User: The target is the PINIT domain of the rat E3 SUMO-protein ligase PIAS2: QPSPPIPPVHPDVQLKTLPFYDVLDVLIKPTSLVQSSIQRFQEKFFIFALTPQQVREICISRDFLPGGRRDYTVQVQLRLCLAETSCPQEDNYPNSLCIKVNGKLFPLPGYAPPPKNGIEQKRPGRPLNITSLVRLSSAVPNQISISWASEIGKNYSMSVYLVRQL
The starting design is a 93-residue minibinder: GYEYEEYSPEEVAEFFRRFRRRKEEFLAAYDALMAAGGKDPELLERAKAAAKRLRIALRESDRVDQSSGALPDEDYFEIMDAAAKVAEILRSQ

Co-folded model of the target and the binder:
Amino acid sequence: QPSPPIPPVHPDVQLKTLPFYDVLDVLIKPTSLVQSSIQRFQEKFFIFALTPQQVREICISRDFLPGGRRDYTVQVQLRLCLAETSCPQEDNYPNSLCIKVNGKLFPLPGYAPPPKNGIEQKRPGRPLNITSLVRLSSAVPNQISISWASEIGKNYSMSVYLVRQL
Amino acid sequence: GYEYEEYSPEEVAEFFRRFRRRKEEFLAAYDALMAAGGKDPELLERAKAAAKRLRIALRESDRVDQSSGALPDEDYFEIMDAAAKVAEILRSQ
């Protein structure tokens, strides 16, 4: 018998709230990173668009700091977690995570922990501020590519938010 | 461009010195407020003022975290813990 397809959206998955951010909009609702039991490595693509107002809010929120640095207080934030519905989830990365935004590699923050007993360790999960790679135009959608290595018994979810940093 | 500039080790160290100074000032004000029952209006205003100063350093943490000098896990979680208390105080208005 054919198994039912895994739904692309997990409406019951909730992430722990972040204390320093207000969610202004959900650009991509929590969505399963569906994986095949046959293939070890997966790649999935996701699309979101910004409204003209959202583009303006991001652009206006940009501040130019000494040394040529910028700070966006309205940001596009990618979050990854386990696809668990029993409690709010912490940010959590699948194995061998690679993220591209609009075809450009998004480097993960933090450092990979040193191997423990010869076993590679995974970075702790963090919310990912991808704003610098987002096309700030309401005429062009944005694409996120997520690649990862399958893990037996673990399913992950992705979601994208427009947030304001308090 | 802005998203590709890196913080030097000296700039990261200066960020942490400034952040920890602001954190100590805020936690002292926060602890004094809570020791007095959490409702003393003068202590609340002092905690809010200290929280606003720490907020500036907390906003800088995203820029530091995204640069090639990315934060170690213990520093990241220290920042997130402080952020939770700042949000609590600023939202209590």
Where do they meet?

Model: Binder helices 2 and 3 cover target Pro19 and Phe20, and their acidic side chains pair with target Arg126. The binder's N-terminal loop lies along target Arg69 and Arg70. All structures and binding outcomes here are predicted, not measured. Each variant is made from the template, the best design so far.

User: Is predicted binding preserved, improved, or reduced following D65L/L71V/R91V?

Model: Reduced, with no reliable pose. In the template, binder Asp65 and Arg91 form salt bridges with target Arg126 and Asp22, and binder Leu71 hydrogen-bonds to that arginine through its backbone. Hydrophobic replacements cannot pair charges, which may explain the loss.

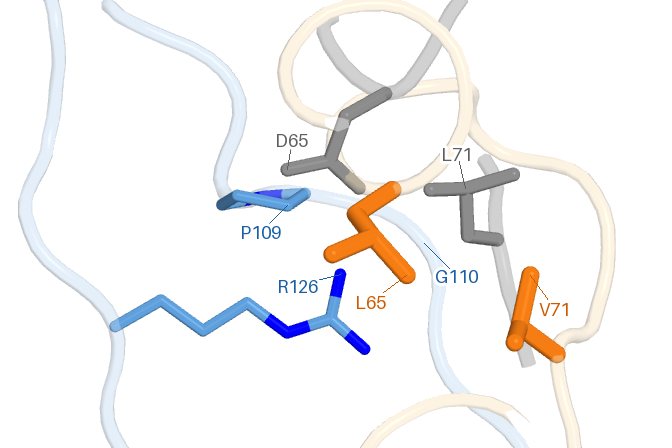
D65L/L71V near target Pro109, Gly110 and Arg126, with old side chains gray, new ones orange and target residues blue. Dashes in these pictures mark polar contacts in a single prediction; some don't hold up in repeat predictions, and the text doesn't count them.

User: Is Y2F/A32I/M34I/Q66L a poorer predicted binder than the template?

Model: Yes, poorer, and its placement is uncertain. Binder Tyr2 loses its hydroxyl where the template meets target Gly68 and Arg70. Binder Gln66 only grazes target Asn129, and positions 32 and 34 lack steady contacts, so no single cause stands out.

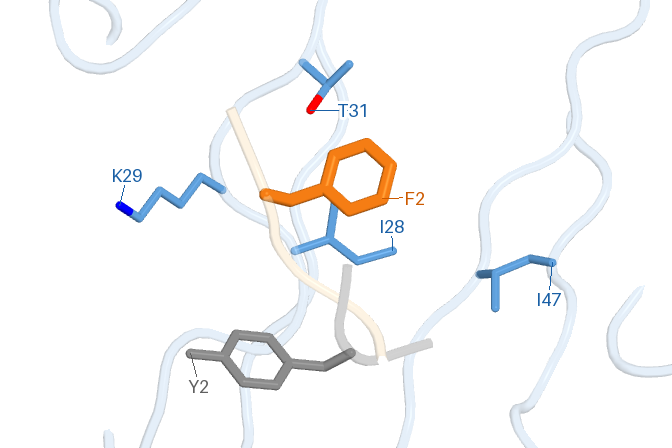
Y2F, with the old binder overlaid on the new pose, near target Ile28, Lys29, Thr31 and Ile47.

User: True or false: E3D/A83Y would boost predicted affinity.

Model: True, predicted affinity rises sharply, and this becomes the template. On binder helix 3, Tyr83 keeps alanine's contact with target Phe20 and adds a hydrogen bond to target Gln165. The shorter binder Asp3 gives up a salt bridge to target Arg70, while binder Glu60 gains target Leu65 and Pro66. Neither mutation can be credited alone.

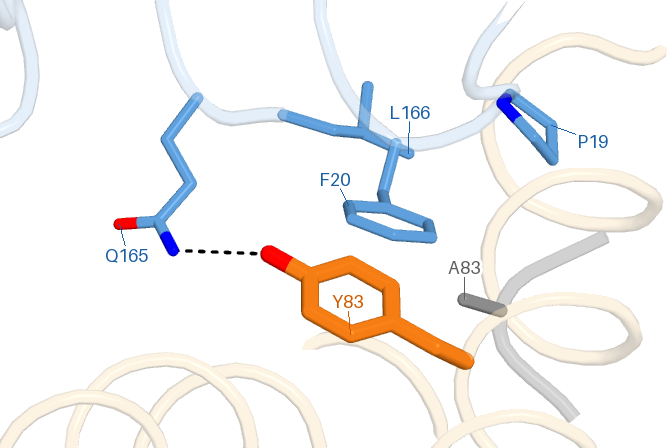
A83Y beside target Pro19, Phe20, Gln165 and Leu166.

User: Is D3E/E45R/R63H/Y83A expected to hold the target more firmly than the template does?

Model: Yes, more firmly in the model, and it is carried forward. Both previous mutations revert, leaving only E45R/R63H relative to the start. On binder helix 2, His63 keeps contact with target Leu65 but loses arginine's bonds to target Arg70 and Asp71. Binder Arg45 has no steady partner, so the contacts leave the gain largely unexplained.

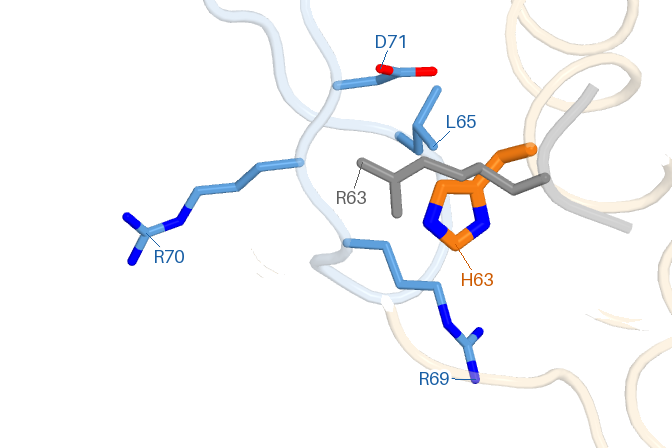
R63H beside target Leu65, Arg69, Arg70 and Asp71.

User: Classify predicted binding after F16M/R21E/L44F/F77E as increased, decreased, or unchanged.

Model: Greatly decreased, with no dependable pose. These positions span all three binder helices, and none steadily touches the target in the template, so any effect is presumably indirect.

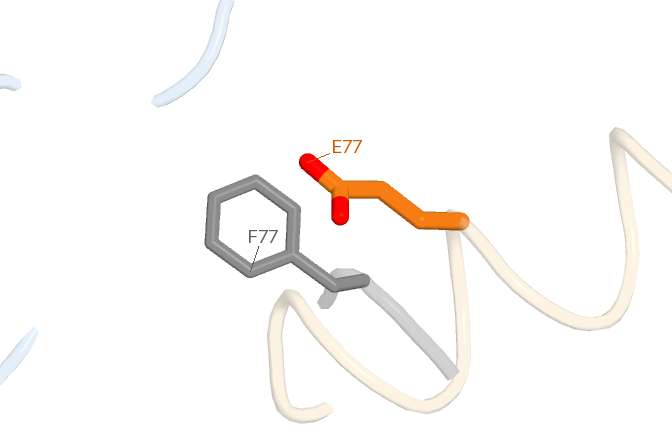
F77E in overlay, with no target residue close enough to draw.

User: Does A28E/A57S/F77E preserve, improve, or reduce modelled binding?

Model: It reduces it greatly. None of these residues holds the target before or after, yet the pose shifts. Binder Tyr2 moves from target Tyr72 to Phe106, Pro107 and Leu133, and binder Glu5 and Glu11 lose their salt bridges to target Arg69.

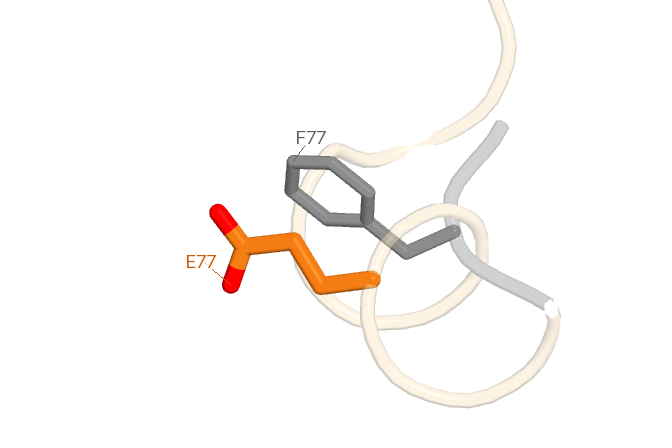
F77E, with no target residue within drawing range.

User: Is Y4F/A28E/H63R predicted to bind more poorly than the template?

Model: Probably, yes. Binder His63 rests against target Leu65, whereas the restored arginine only brushes that area, perhaps fitting less well. Binder positions 4 and 28 make no steady contact but could also contribute.

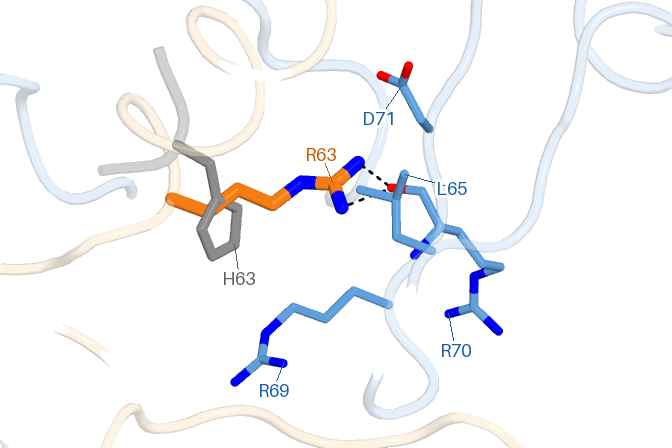
H63R in overlay near target Leu65, Arg69, Arg70 and Asp71.

User: True or false: I56F/R59D/H63Y/Q66W would raise computed affinity.

Model: False; computed affinity falls steeply, and no trustworthy pose emerges. In the template, binder Arg59 lies against target Phe20, Thr73 and Gln165 and pairs with target Asp63. Aspartate shortens it and reverses its charge, while three new aromatics may crowd helix 2.

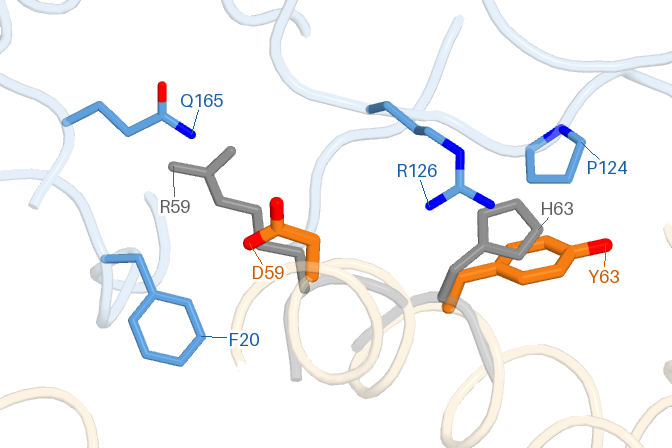
R59D/H63Y in overlay near target Phe20, Pro124, Arg126 and Gln165.

User: Does F16M/L44F leave the target more firmly bound in the prediction?

Model: No, much less firmly, with no settled pose. Neither binder Phe16 in helix 1 nor Leu44 in helix 2 steadily meets the target, so contacts do not explain this.

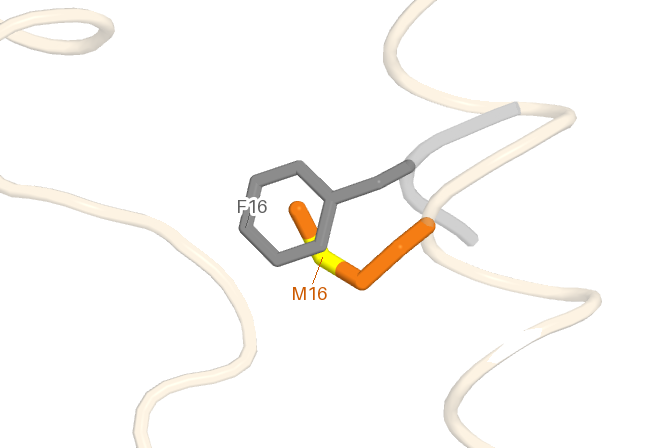
F16M in overlay, with no target residue near enough to show.

User: How would you classify the predicted effect of A28E/A57S/A84K on binding?

Model: A large decrease, and the binder cannot be placed reliably. Only binder Ala84 has a steady contact to lose, with target Pro19, but the lysine's effect cannot be separated from the other two.

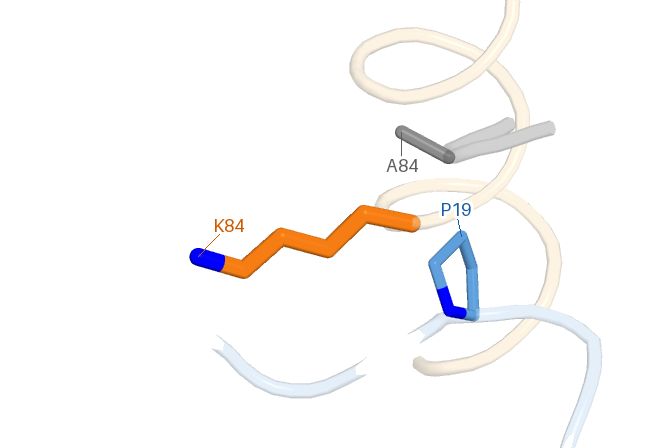
A84K in overlay beside target Pro19.

User: Is modelled binding preserved, improved, or reduced following E24R/H63Q?

Model: Strongly reduced, with no convincing pose. Glutamine may not reproduce the fit of binder His63 against target Leu65, though the charge reversal at binder position 24, outside the interface, could matter too.

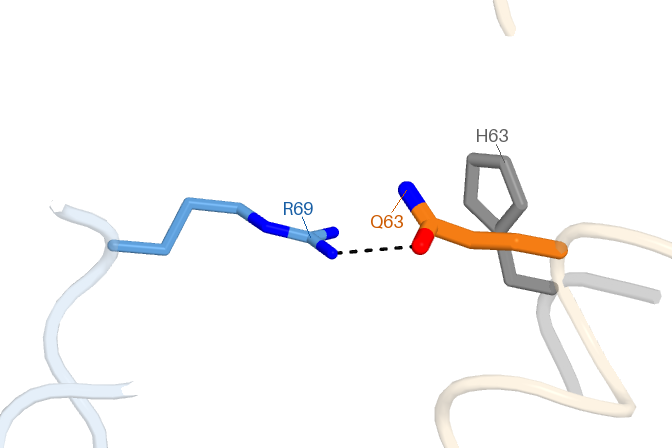
H63Q in overlay near target Arg69.

User: Is Y2W/G69L/L71W/A84F expected to be a poorer binder than the template?

Model: Probably poorer. Binder loop positions 69 and 71 lose their backbone hydrogen bonds to target Tyr111 and Arg126, suggesting that bulk distorts this loop. Binder position 2 trades target Tyr72 and Ser132 for Gly68 and Arg70, while binder Phe84 keeps contact with target Pro19.

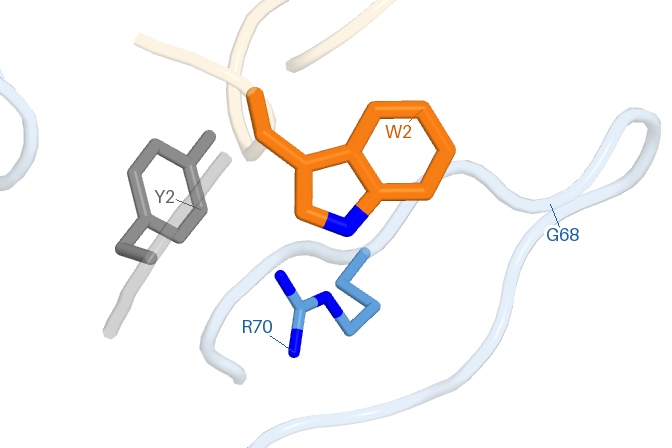
Y2W in overlay beside target Gly68 and Arg70.

User: True or false: D73S/A84K would boost predicted affinity.

Model: False; predicted affinity drops a long way, leaving the pose unresolved. In the template, binder Asp73 on helix 3 touches target Pro124 and pairs with target Arg126. Serine lacks that charge, a plausible cause, although A84K also alters the residue facing target Pro19.

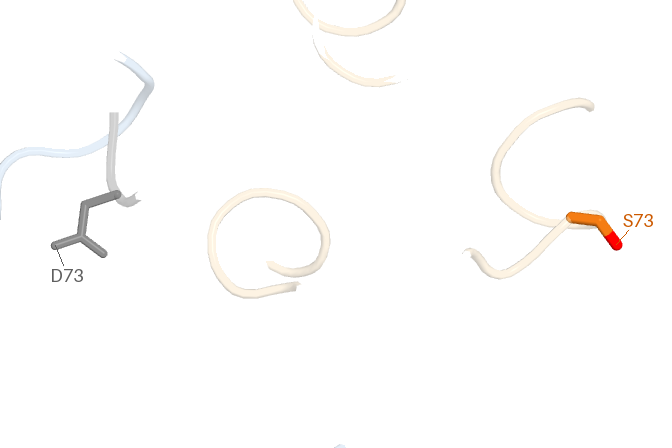
D73S in overlay, with no target residue in range.

User: Would R22L/L44F/K52N/A84K hold the target more firmly in the model?

Model: Yes, slightly, and it becomes the template. Binder Lys84 only skims target Pro19, where alanine sits against it, and the other three make no steady contact. Binder Arg55 gains a hydrogen bond to the target's Leu166 backbone, and binder Asp62 swaps target Tyr21 for Asn129. L44F and A84K also occur in losing variants, so their effects seem to depend on context.

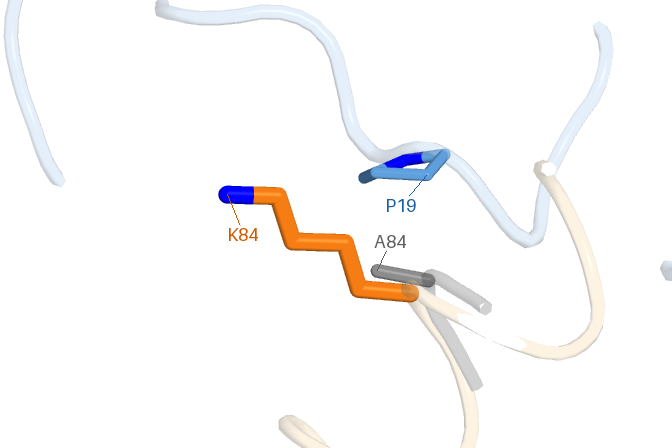
A84K beside target Pro19.

User: Classify computed binding after G1L/R55F as increased, decreased, or unchanged.

Model: Greatly decreased. On binder helix 2, Phe55 still touches target Phe20 and Leu166 but cannot donate arginine's hydrogen bond to the Leu166 backbone, and binder Arg59 loses its bond there too. A new contact between binder Leu1 and target Leu136 apparently does not compensate.

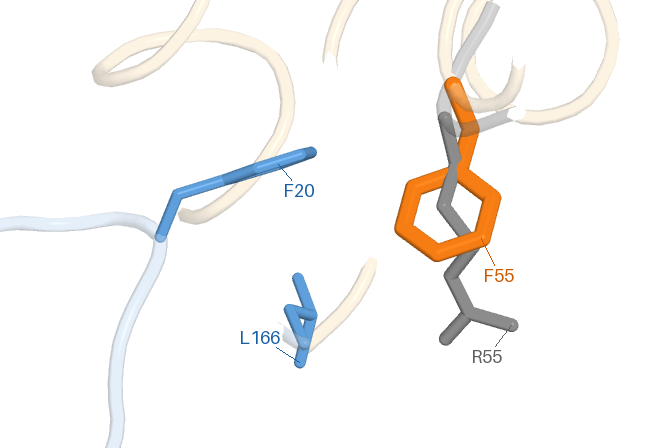
R55F beside target Phe20 and Leu166.

User: Does F16M/A57S/F77E preserve, improve, or reduce predicted binding?

Model: It improves it, giving a new template. Binder position 77 lets go of target Pro124, and none of the new side chains steadily meets the target. Elsewhere, binder Arg59 adds a backbone hydrogen bond to target Gln165, and binder His63 and Asp65 reach target Asp71 and Pro109, respectively. All three mutations appear in earlier losses, so this may be a repacking specific to this background.

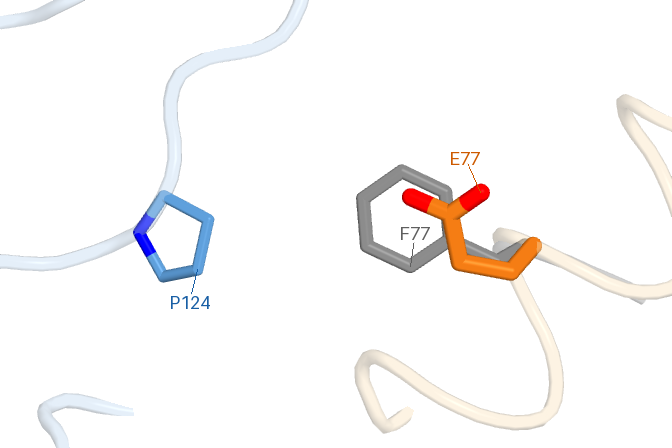
F77E near target Pro124.

User: Is G1Y/R59W/D65F/S68L a poorer predicted binder than the template?

Model: Yes, far poorer, with no credible pose. In the template, binder Arg59 and Ser68 hydrogen-bond to the target backbone at Leu166 and Leu108, and binder Asp65 pairs with target Arg126. Bulky hydrophobic residues probably cannot stand in for those polar links. Binder Gly1 has only a glancing contact, with target Val134.

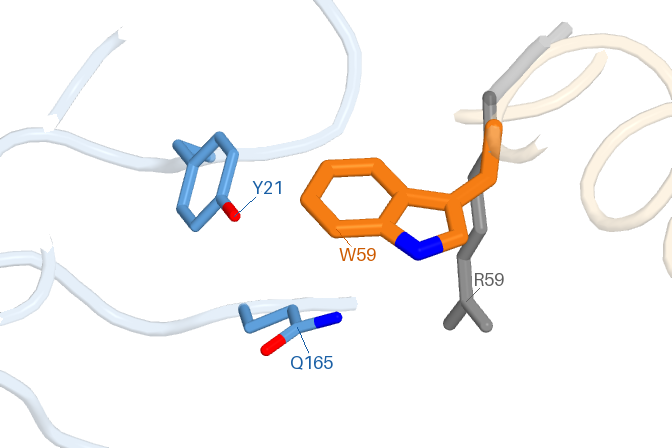
R59W in overlay near target Tyr21 and Gln165.

User: Which design comes out best overall?

Model: The one carrying F16M/R22L/L44F/E45R/K52N/A57S/R63H/F77E/A84K, which has a confidently modelled interface and is predicted to bind far better than the start.
Its sequence is: GYEYEEYSPEEVAEFMRRFRRLKEEFLAAYDALMAAGGKDPELFRRAKAAANRLRISLRESDHVDQSSGALPDEDYEEIMDAAKKVAEILRSQ

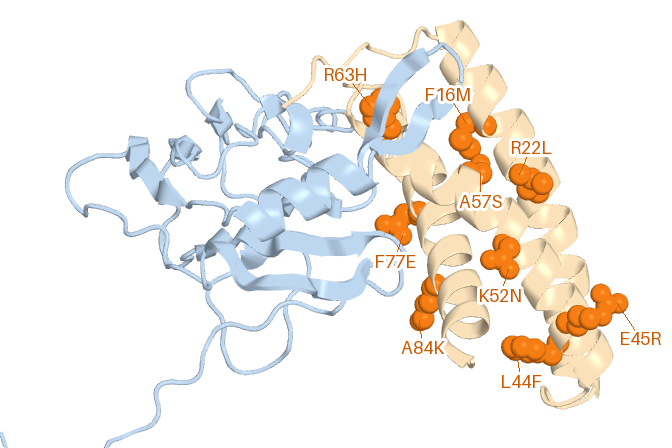
The final complex, with the target pale blue, the binder pale orange and side chains that differ from the start as orange spheres.

User: What does this target want from a binder?

Model: The predictions favor a nonpolar patch ringed by polar links. Binder Leu58, Ala83 and Ala87 cover target Phe20 and Pro19. Arginines at binder positions 55 and 59 offer both long stems against target Phe20 and hydrogen bonds to the target's Leu166 backbone. Binder Asp62 hydrogen-bonds to target Gln75, Asn129 and Gln165, and histidine appears preferable at binder position 63, beside target Leu65.

They also favor matched charges: binder Asp65 and Asp73 for target Arg126, binder Glu11 for target Arg69, and binder Arg91 for target Asp22. Small binder residues Ser68 and Gly69 suit the target loop from Leu108 to Tyr111.

The predictions argue against replacing these polar anchors with hydrophobic residues or enlarging the binder's loop residues, though every variant changes several positions at once. Mutations outside the interface accompany both gains and losses, so they are best judged in the combination that carries them.